User: The target is a bacterial cytochrome-c peroxidase, and the site is a surface of helices, loops and a short strand, met by a 75-residue minibinder.

Target sequence: MRKVTLVLALFAGAGLAAAEKLDDQKLLEEARKFFEPLPKVAENPDNPINDAKVLLGKMLYYDPRLSKSGFISCNSCHNLARYGVDNLPTSIGHRWAIGPRNAPTVYNAAIHVAQFWDGRAKDVEEQALGPIVNPIEMAMPTPEEAVKVVKSIPQYVELFKKAFPNEKDPVTYENIGKAIGAFERTLMTPSRFDEFLKGNTDALTPQEKRGLKTFIEVGCASCHNGAGVGGHMFTKFGQVTEYWKEIYPYVLKDKPAITVDFGRFGVTKKEQDMFVFKVPSLRNIEHTYPYFHDGSVWSLEDAVQIMAKTQLGKELTEQQVKDIVAFLKALTGEIPKHALEVPVLPPSTEETPRPRVD

Starting binder: MDEEDEEFRKTLLKMIRKFLEYFVEIGVLKGVDEEDIDEAIEKLRNDFEYFQDGDEIYLELDGNIVRFVIPKPKR

Backbone model:
């Protein structure tokens, strides 16, 4: 009797394990319709990567001398130790200027269809040049002033020659953007979800698998798809219901200012682009709080419910939200070690423009 | 200003008015009436650059500040 009971228990256990493995294979097959693993590097044929260019780009990324004050670098708002953000609702620039938009993570940014929340820059090379001269960000007076800083530093001039070996005069504003962009193209953060997509269905927990299934079934993957789980298309925030009605309680924290962002309308001048934004990547979203283009929402659970309501016209159960959030946390990737190895920057010379705090 | 910029500004002013009216309706803009909104829109129409600060337009109505983010296209 005891041996027969043991044999029946073993058969029941084997049947449950086989059914779970079959369910996992079905989920993997479904997920592969929407998602792809991250590439190891985000290549750009117009900006080939080489080791010198990546090193130069990293040094420039950390160098605050590309700002008017000498205080602000790319890393100030896109902090590589903070999953590529500053964890502020909106960024702080020159003379404490408060910007109107949340700083998106630099990690995996290079695989996006365009850069900025409104997509006004085509790639990370072009995007890198915007903040340098923006008066409310790094505030360098002109592109020529940024080039003058770099040209004044012999070690940078030598790195530019190595990074751009076929160019007669390689120290240019465009090449500053190419160097920074090349470094950013190495900032890929593979996660447990990438292992799942490659066939390791045990890389996700049971709750994370339920979250993935729910994410697909309720419709999140219709926009948040591809290698970035977003970042490849534009859509209206408030596709089903007006987003203002859902985020209004979060936006109005300070009576002196009410901010409305028209999104791509300012880029395209077309009424249909009112409140259209680039669909953000959900990779590392656990660490890139606060959420939305205005950084209005600090709770990931609240952000998921707002998205379901505004984009899908659905109200999720508490369990559905918890399961989706568990899946989103499985998108937290590994920061590449080279990103956190802070470079020693070359010294200024007497020709280097002095910092100006005005 | 060309026809595209004229149409852009016309659409923008229409939407700004819509949001100011909405903010009054929901009680965010306290002490603001229709005449205050009419005056603010007319001032903005007549001197757009005065109310513009970089990529933002700002208005003050009865001590309230409302900002509209409109990043300029690259040209």
């Amino acid at each position: 009797m005891r041996k027969v009971t043991l044999v029946l228990a073993l058969f029941a256990g084997a049947g449950l394990a086989a059914a779970e493995k079959l369910d996992d294979q079905k989920l993997l097959e479904e997920a592969r319709k929407f998602f792809e693993p991250l590439p190891k590097v985000a290549e750009n044929p117009d900006n080939p990567i080489n080791d010198a260019k990546v090193l130069l780009g990293k040094m420039l990324y950390y160098d605050p001398r590309l700002s008017k004050s000498g205080f602000i670098s790319c890393n100030s708002c896109h902090n590589l130790a903070r999953y590529g953000v500053d964890n502020l609702p909106t960024s702080i620039g020159h003379r404490w200027a408060i910007g109107p938009r949340n700083a998106p993570t630099v990690y995996n940014a290079a695989i996006h269809v365009a850069q900025f929340w409104d997509g006004r820059a085509k790639d990370v090379e072009e995007q890198a040049l915007g903040p340098i001269v923006n008066p409310i960000e790094m505030a360098m007076p002109t592109p020529e002033e940024a080039v003058k800083v770099v040209k004044s530093i012999p070690q940078y001039v030598e790195l530019f020659k190595k990074a751009f070996p076929n160019e007669k005069d390689p120290v240019t504003y465009e090449n500053i953007g190419k160097a920074i962009g090349a470094f950013e193209r190495t900032l890929m953060t593979p996660s447990r979800f990438d292992e799942f997509l490659k066939g390791n269905t045990d890389a996700l927990t049971p709750q994370e698998k339920r979250g993935l299934k729910t994410f697909i079934e309720v419709g999140c993957a219709s926009c948040h798809n591809g290698a970035g789980v977003g970042g490849h298309m534009f859509t209206k925030f408030g596709q089903v219901t007006e987003y203002w009605k859902e985020i209004y309680p979060y936006v109005l924290k300070d009576k002196p200012a009410i901010t409305v962002d028209f999104g791509r309308f300012g880029v395209t001048k077309k009424e249909q682009d009112m409140f259209v934004f680039k669909v953000p990547s959900l990779r590392n979203i656990e660490h890139t709080y606060p959420y939305f283009h205005d950084g209005s929402v600090w709770s990931l659970e609240d952000a998921v419910q707002i998205m379901a309501k505004t984009q899908l016209g659905k109200e999720l159960t508490e369990q559905q939200v918890k399961d989706i959030v568990a899946f989103l946390k499985a998108l937290t990737g590994e920061i590449p070690k080279h990103a956190l190895e802070v470079p020693v920057l070359p010294p200024s010379t007497e020709e280097t423009p002095r910092p100006r705090v005005d | 200003m060309d026809e595209e910029d004229e149409e852009f500004r016309k659409t923008l002013l229409k939407m700004i008015r819509k949001f100011l009216e909405y903010f009054v309706e929901i009680g965010v803009l306290k002490g603001v009436d229709e005449e205050d909104i009419d005056e603010a829109i007319e001032k903005l129409r007549n001197d757009f650059e005065y109310f513009q600060d970089g990529d933002e337009i700002y208005l003050e109505l009865d001590g309230n500040i409302v900002r509209f983010v409109i990043p300029k296209p690259k040209r």

How does the binder sit?

Model: Its first helix covers target residues including Phe262 and Phe265, while its second strand pairs with the target's strand at Ile258 and Val260. Below, residues numbered up to 75 are the binder's and higher ones are the target's. All structures and outcomes here are predictions, with no binding measured.

User: What happens with Glu4 to Gln, Leu12 to Glu, Phe23 to His and Ile70 to Trp?

Model: Glu4 touches Lys269, Leu12 meets Phe262 and Phe265, Phe23 meets Ile258 and Val260, and Ile70 touches Phe262. Predicted affinity falls sharply, so the starting design remains the baseline. No reliable pose emerges. Putting polar groups against hydrophobic surface may be responsible, but no mutation is isolated.

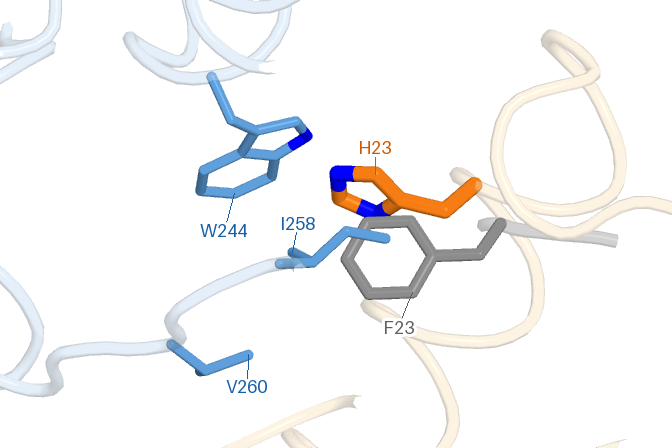
Phe23 to His near Trp244, Ile258 and Val260, with the old side chain gray, the new one orange and target residues blue. Only one of the repeated predictions is pictured each time, with dashes for its possible hydrogen bonds; the text follows the consensus of the predictions, so the two can differ.

User: And Glu4 to Trp with Leu12 to Thr?

Model: These replace the same contacts with Lys269 and the two phenylalanines. Predicted binding is about unchanged, and the baseline stays. Trp4 still touches Lys269, while Thr12 only grazes the rings, suggesting that position 12 tolerates a smaller, uncharged residue.

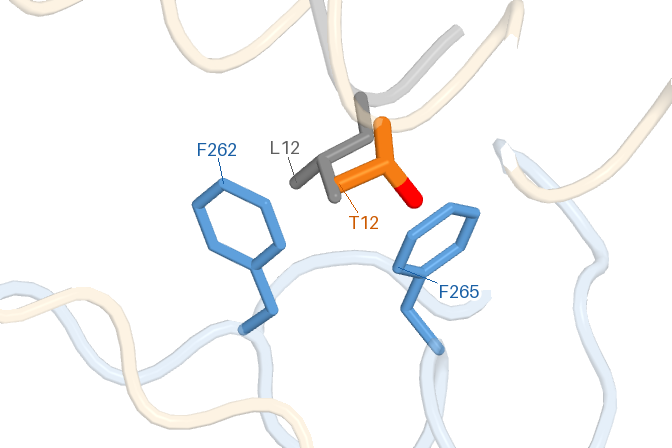
Leu12 to Thr beside Phe262 and Phe265.

User: What about Glu56 to Arg and Arg75 to Lys?

Model: Glu56, in the first strand, brushes Pro100, and the terminal Arg75 has no lasting contact. The pair is computed to be neutral and is not kept. Arg56 lies against Pro100 and hydrogen-bonds to the Ile98 backbone, to no evident benefit, while Lys75 stays free.

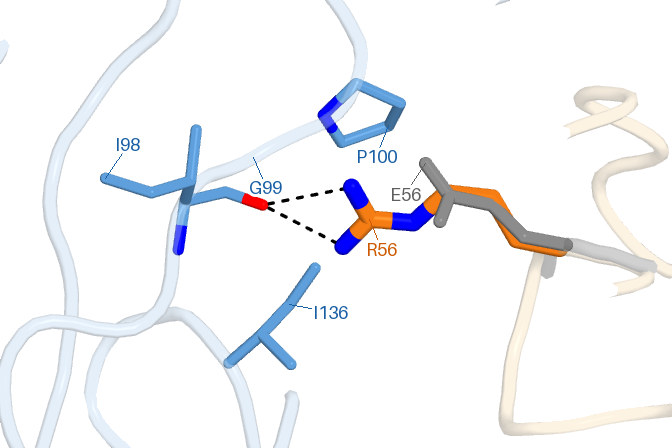
Glu56 to Arg near Ile98, Pro100 and Ile136.

User: How do Met15 to Pro and Tyr22 to Glu fare?

Model: In the first helix, Met15 rests on Phe262 and Met274, and Tyr22 on Lys245. The variant is predicted to bind more weakly and is dropped. Pro15 keeps those partners, but Thr11's packing and Lys14's salt bridge to Glu271 disappear, and Glu22 approaches Glu242. Helix distortion and charge repulsion are both plausible causes.

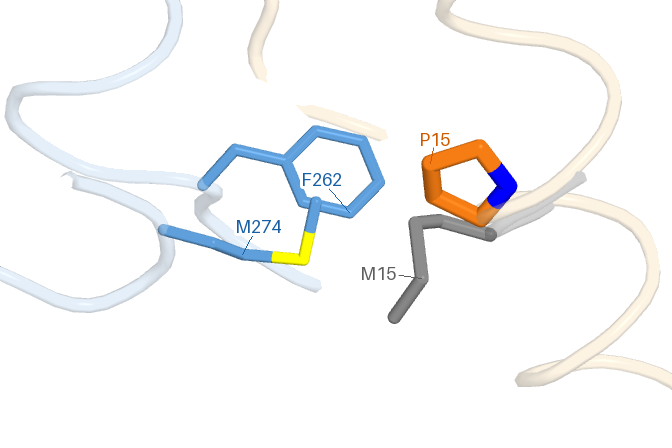
Met15 to Pro beside Phe262 and Met274.

User: Phe19 to Arg with Phe23 to Ser?

Model: Phe19 sits among Trp244, Val260, Phe262 and Phe275, with Phe23 on Ile258 and Val260. The modelled interaction gets weaker, so the baseline holds. Arg19 forms a salt bridge with Glu242 but leaves Phe262, and Ser23 hardly reaches the target. The charge pair probably cannot repay the lost hydrophobic packing.

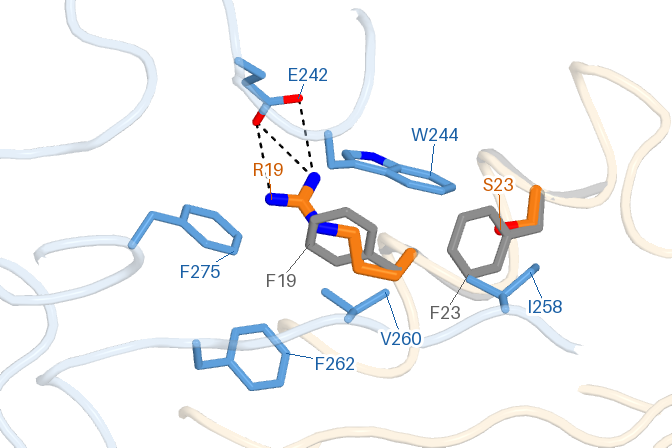
Phe19 to Arg and Phe23 to Ser among Glu242, Trp244, Ile258, Val260 and Phe262.

User: What of Thr11 to Gly and Ile65 to Thr?

Model: Thr11 contacts Phe265 and Glu271. Ile65, in the second strand, touches Pro256 and Ala257 and forms backbone hydrogen bonds with Pro256 and Ile258. The mutations are computed to be unfavorable and are discarded. Gly11 loses its contacts, Thr65 lets go of Pro256, and the salt bridges from Asp5 and Lys14 vanish. Glycine may loosen the helix.

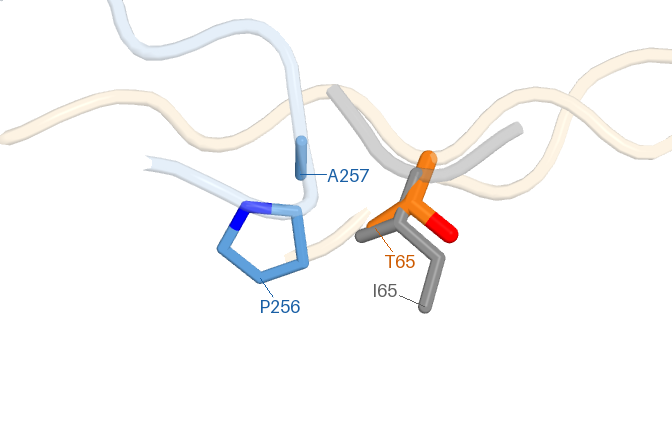
Ile65 to Thr beside Pro256 and Ala257.

User: And Phe8 to Tyr with Pro73 to Ala?

Model: Phe8 lies against Phe265 and Lys269, and Pro73, in the tail, against Val267. Predicted affinity rises, making this the new baseline. Tyr8 keeps both partners, while Ala73 has no steady contact and Val28 leaves Tyr248. These contacts do not explain the gain.

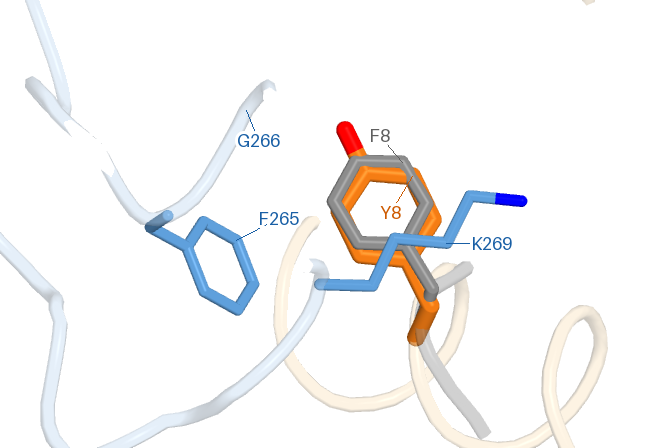
Phe8 to Tyr near Phe265, Gly266 and Lys269.

User: What do Thr11 to Leu and Ile70 to His do?

Model: Thr11 meets Phe265 and Glu271, and Ile70 follows the second strand, touching Phe262. The pair is predicted to weaken binding and is set aside. Leu11 keeps the same partners, whereas His70 only skims Phe262 and Gly266. Either extra bulk at 11 or thinner packing at 70 could be the cost.

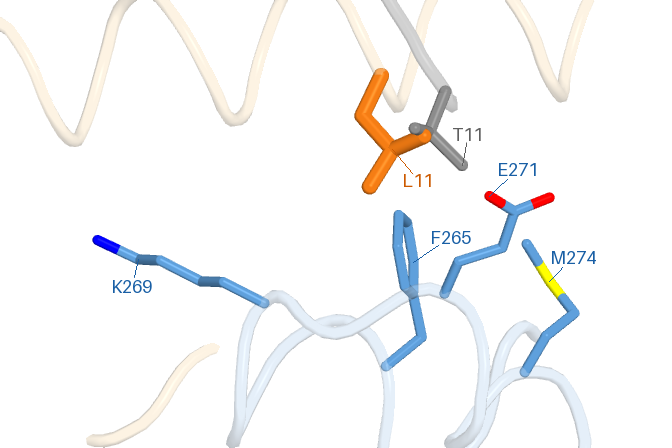
Thr11 to Leu near Phe265, Lys269, Glu271 and Met274.

User: Asn64 to Ile with Arg75 to Gln?

Model: Asn64, in the second strand, has no persistent partner, and Arg75 now brushes Asn134. Predicted affinity falls, and the baseline stands. Ile64 reaches Ile258, Gln75 stays free, and Met15 loses contact with Phe275. The cause is unclear from these shifts.

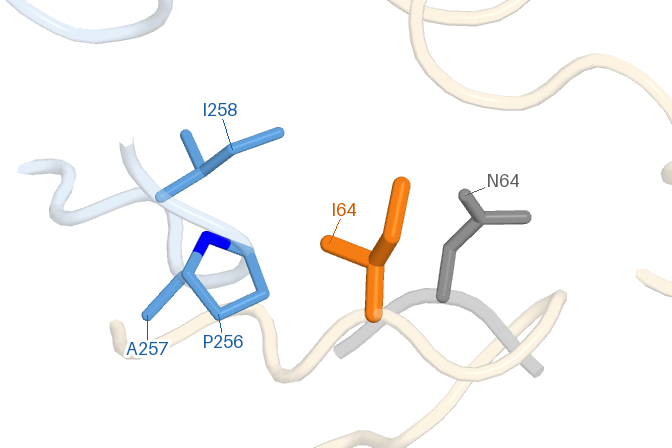
Asn64 to Ile near Pro256, Ala257 and Ile258.

User: How about Phe19 to Ile and Ile65 to Val?

Model: Phe19 occupies the patch of Trp244, Val260, Phe262 and Phe275, and Ile65 makes a backbone hydrogen bond with Ile258. This variant is predicted to bind far more tightly and becomes the baseline. Ile19 touches just Trp244 and Val260, and Val65 trades its bond for packing on Ala257. Val69 gains a backbone bond with Phe262, and Val28 returns to Tyr248. Smaller hydrophobic side chains may let helix and strand settle better, though their shares cannot be separated.

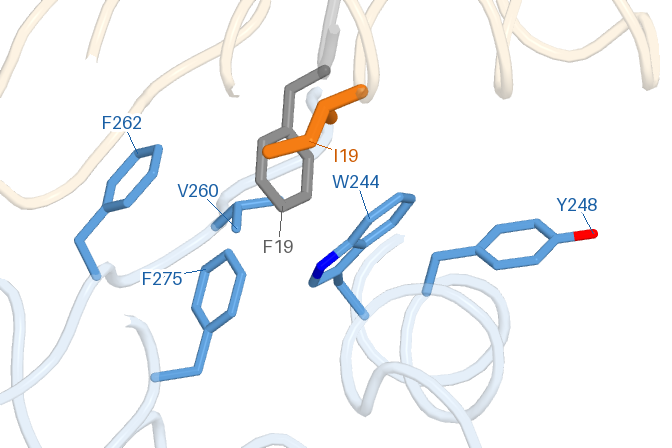
Phe19 to Ile among Trp244, Tyr248, Val260, Phe262 and Phe275.

User: What follows from Met15 to Glu, Pro71 to Gly, Lys74 to Gly and Arg75 to Gln?

Model: Met15 contacts Phe262, Met274 and Phe275. Pro71 grazes Gly266 and Val267, while Lys74 and Arg75 are unengaged. The modelled interaction gets stronger, and all four mutations enter the baseline.

Glu15 keeps the same partners, and Gly71 makes only light contact. The backbones of Lys72 and Gly74 hydrogen-bond to Arg120, with Lys72 also bonding to Arg101. Gln75 lies along Arg101 to Pro104, hydrogen-bonds to Ser91 and Glu137, and pairs with the Trp117 backbone. Since Gln75 found no partner earlier, the flexible glycines may be what lets the tail dock.

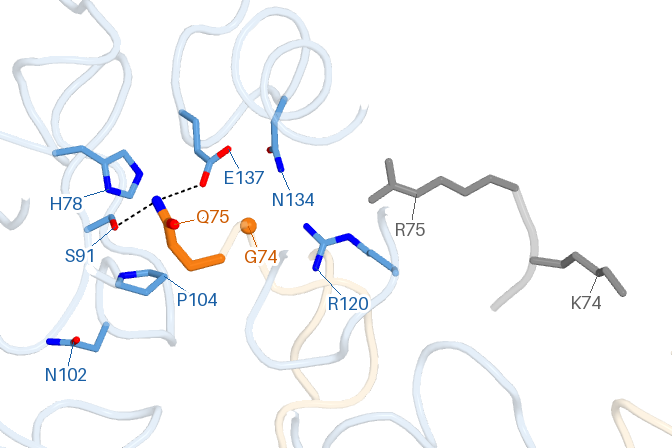
Arg75 to Gln and Lys74 to Gly near Ser91, Asn102, Pro104, Arg120 and Glu137, with the old binder laid onto the new pose.

User: And Ile19 to Trp, Tyr22 to Asp, Leu29 to Phe and Lys72 to Leu?

Model: Ile19 meets Trp244 and Val260, Tyr22 covers Trp244 and Lys245, Leu29 brushes Ile258, and Lys72 holds Arg101 and Arg120. The set is computed to be strongly unfavorable and is dropped. Trp19 gains no partners, Asp22 nears Glu242, Phe29 makes no steady contact, and Leu72 lacks the backbone bonds. Crowding, repulsion and a looser tail could all contribute.

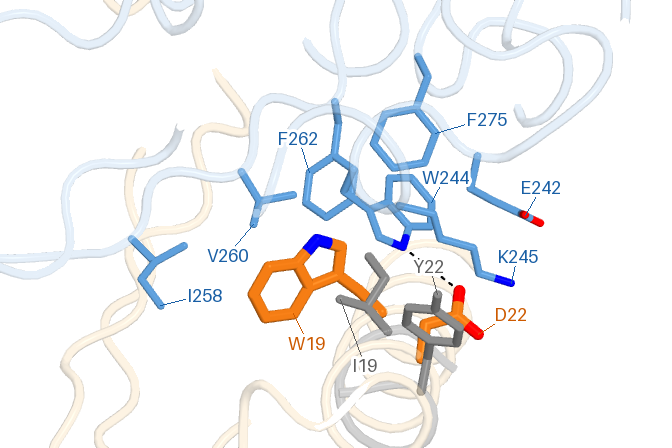
Ile19 to Trp and Tyr22 to Asp near Glu242, Trp244, Lys245 and Val260.

User: What about Arg67 to Pro, Gly71 to Ile, Ala73 to Ser and Gln75 to Asn?

Model: Arg67 pairs with the backbones of Ile258 and Val260. Gly71 grazes Arg101, Ala73 rests on Pro100 and Arg101, and Gln75 anchors the tail. Predicted affinity falls steeply, leaving the baseline in place. The pose shifts: Ile71 now bonds to the Val260 backbone instead of residue 67, and Ser73 and Asn75 only skim the target. Proline lacks a backbone NH, which probably upsets the strand pairing, and the shorter Asn may not reach Gln's partners.

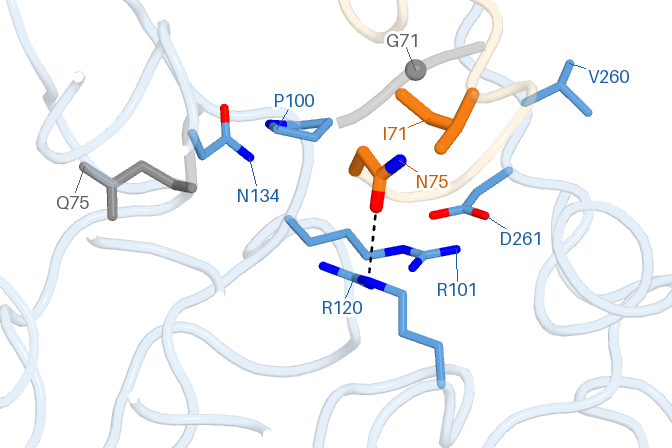
Gln75 to Asn and Gly71 to Ile near Pro100, Arg120, Asn134, Val260 and Asp261, with the old binder laid onto the new pose.

User: Lys18 to Glu with Ile70 to His?

Model: Lys18 forms a salt bridge with Glu242, and Ile70 now only brushes Phe262 and Gly266. The modelled interaction is about as strong as before, so neither is kept. His70 makes the same light contacts. The bridge and Lys72's backbone bonds go, perhaps offset by new packing from Glu4, Tyr8 and Ile19.

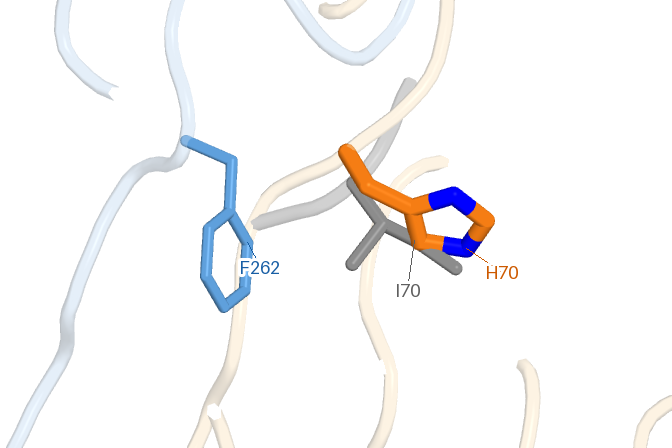
Ile70 to His beside Phe262.

User: And Asp2 to Ser with Val24 to Ala?

Model: Neither Asp2, near the N-terminus, nor Val24, in the first helix, engages the target. Predicted affinity holds level, and the baseline stays. The replacements make no lasting contact either, which likely explains why.

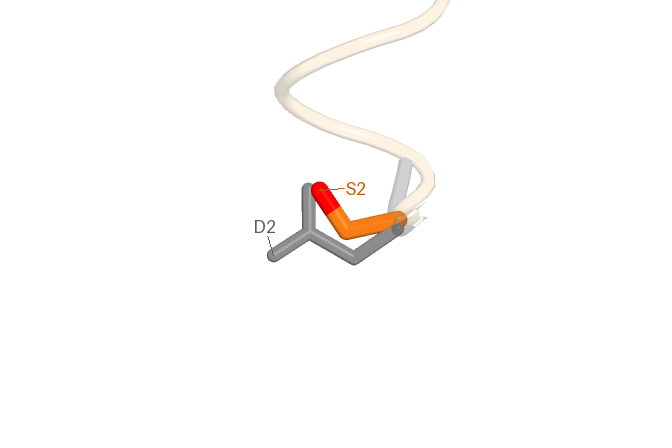
Asp2 to Ser, with no target residue close enough to draw.

User: How do Glu15 to Leu and Gly71 to Thr fare?

Model: Glu15 lies against Phe262, Met274 and Phe275, while Gly71 skims Arg101, Asp118 and Gly266. The pair is predicted to weaken binding greatly and is discarded. Leu15 exchanges Phe275 for Phe265 and Glu271, and Thr71 touches Arg120. Lys14 and Lys18 bridge to Glu271, but Asp5 loses Lys269 and Leu12 leaves Phe265. The helix may be reseated, or the tail may need glycine's freedom.

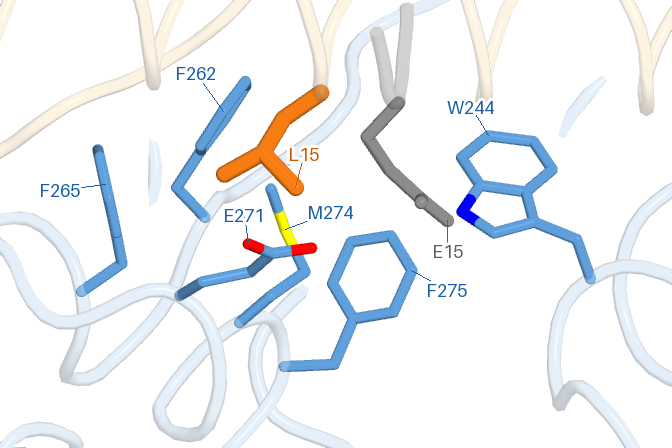
Glu15 to Leu near Phe262, Phe265, Glu271, Met274 and Phe275.

User: Which design is best overall?

Model: The one carrying Tyr8, Glu15, Ile19, Val65, Gly71, Ala73, Gly74 and Gln75. It is predicted to bind far more tightly than the start, with a confidently modelled interface.

Its sequence is: MDEEDEEYRKTLLKEIRKILEYFVEIGVLKGVDEEDIDEAIEKLRNDFEYFQDGDEIYLELDGNVVRFVIGKAGQ

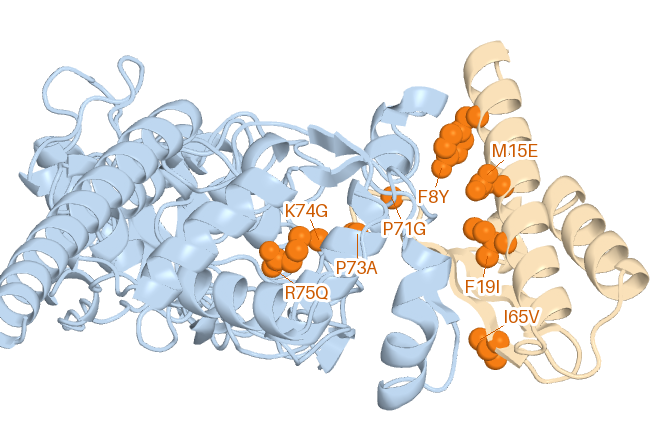
The final complex, with the target pale blue, the binder pale orange and side chains that differ from the start as orange spheres.

User: What does this target want from a binder?

Model: The predictions favor a helix covering the hydrophobic surface from Trp244 and Tyr248 to Phe262 and Phe265. That means aromatics at binder positions 8, 22 and 23, Thr at 11, an uncharged residue at 12 and a compact hydrophobe at 19, with Glu accommodated at 15. They also favor a strand with Val at 65 whose backbone at 67 and 69 pairs with Ile258, Val260 and Phe262, then a tail with glycines at 71 and 74 that brings Gln75 to Ser91 and Glu137.

They disfavor proline at 15 or 67, acids at 22 near Glu242, Arg or Trp at 19, polar residues at 23, and Ile or Thr at 71. Because every variant combines mutations, each single-position preference is an inference.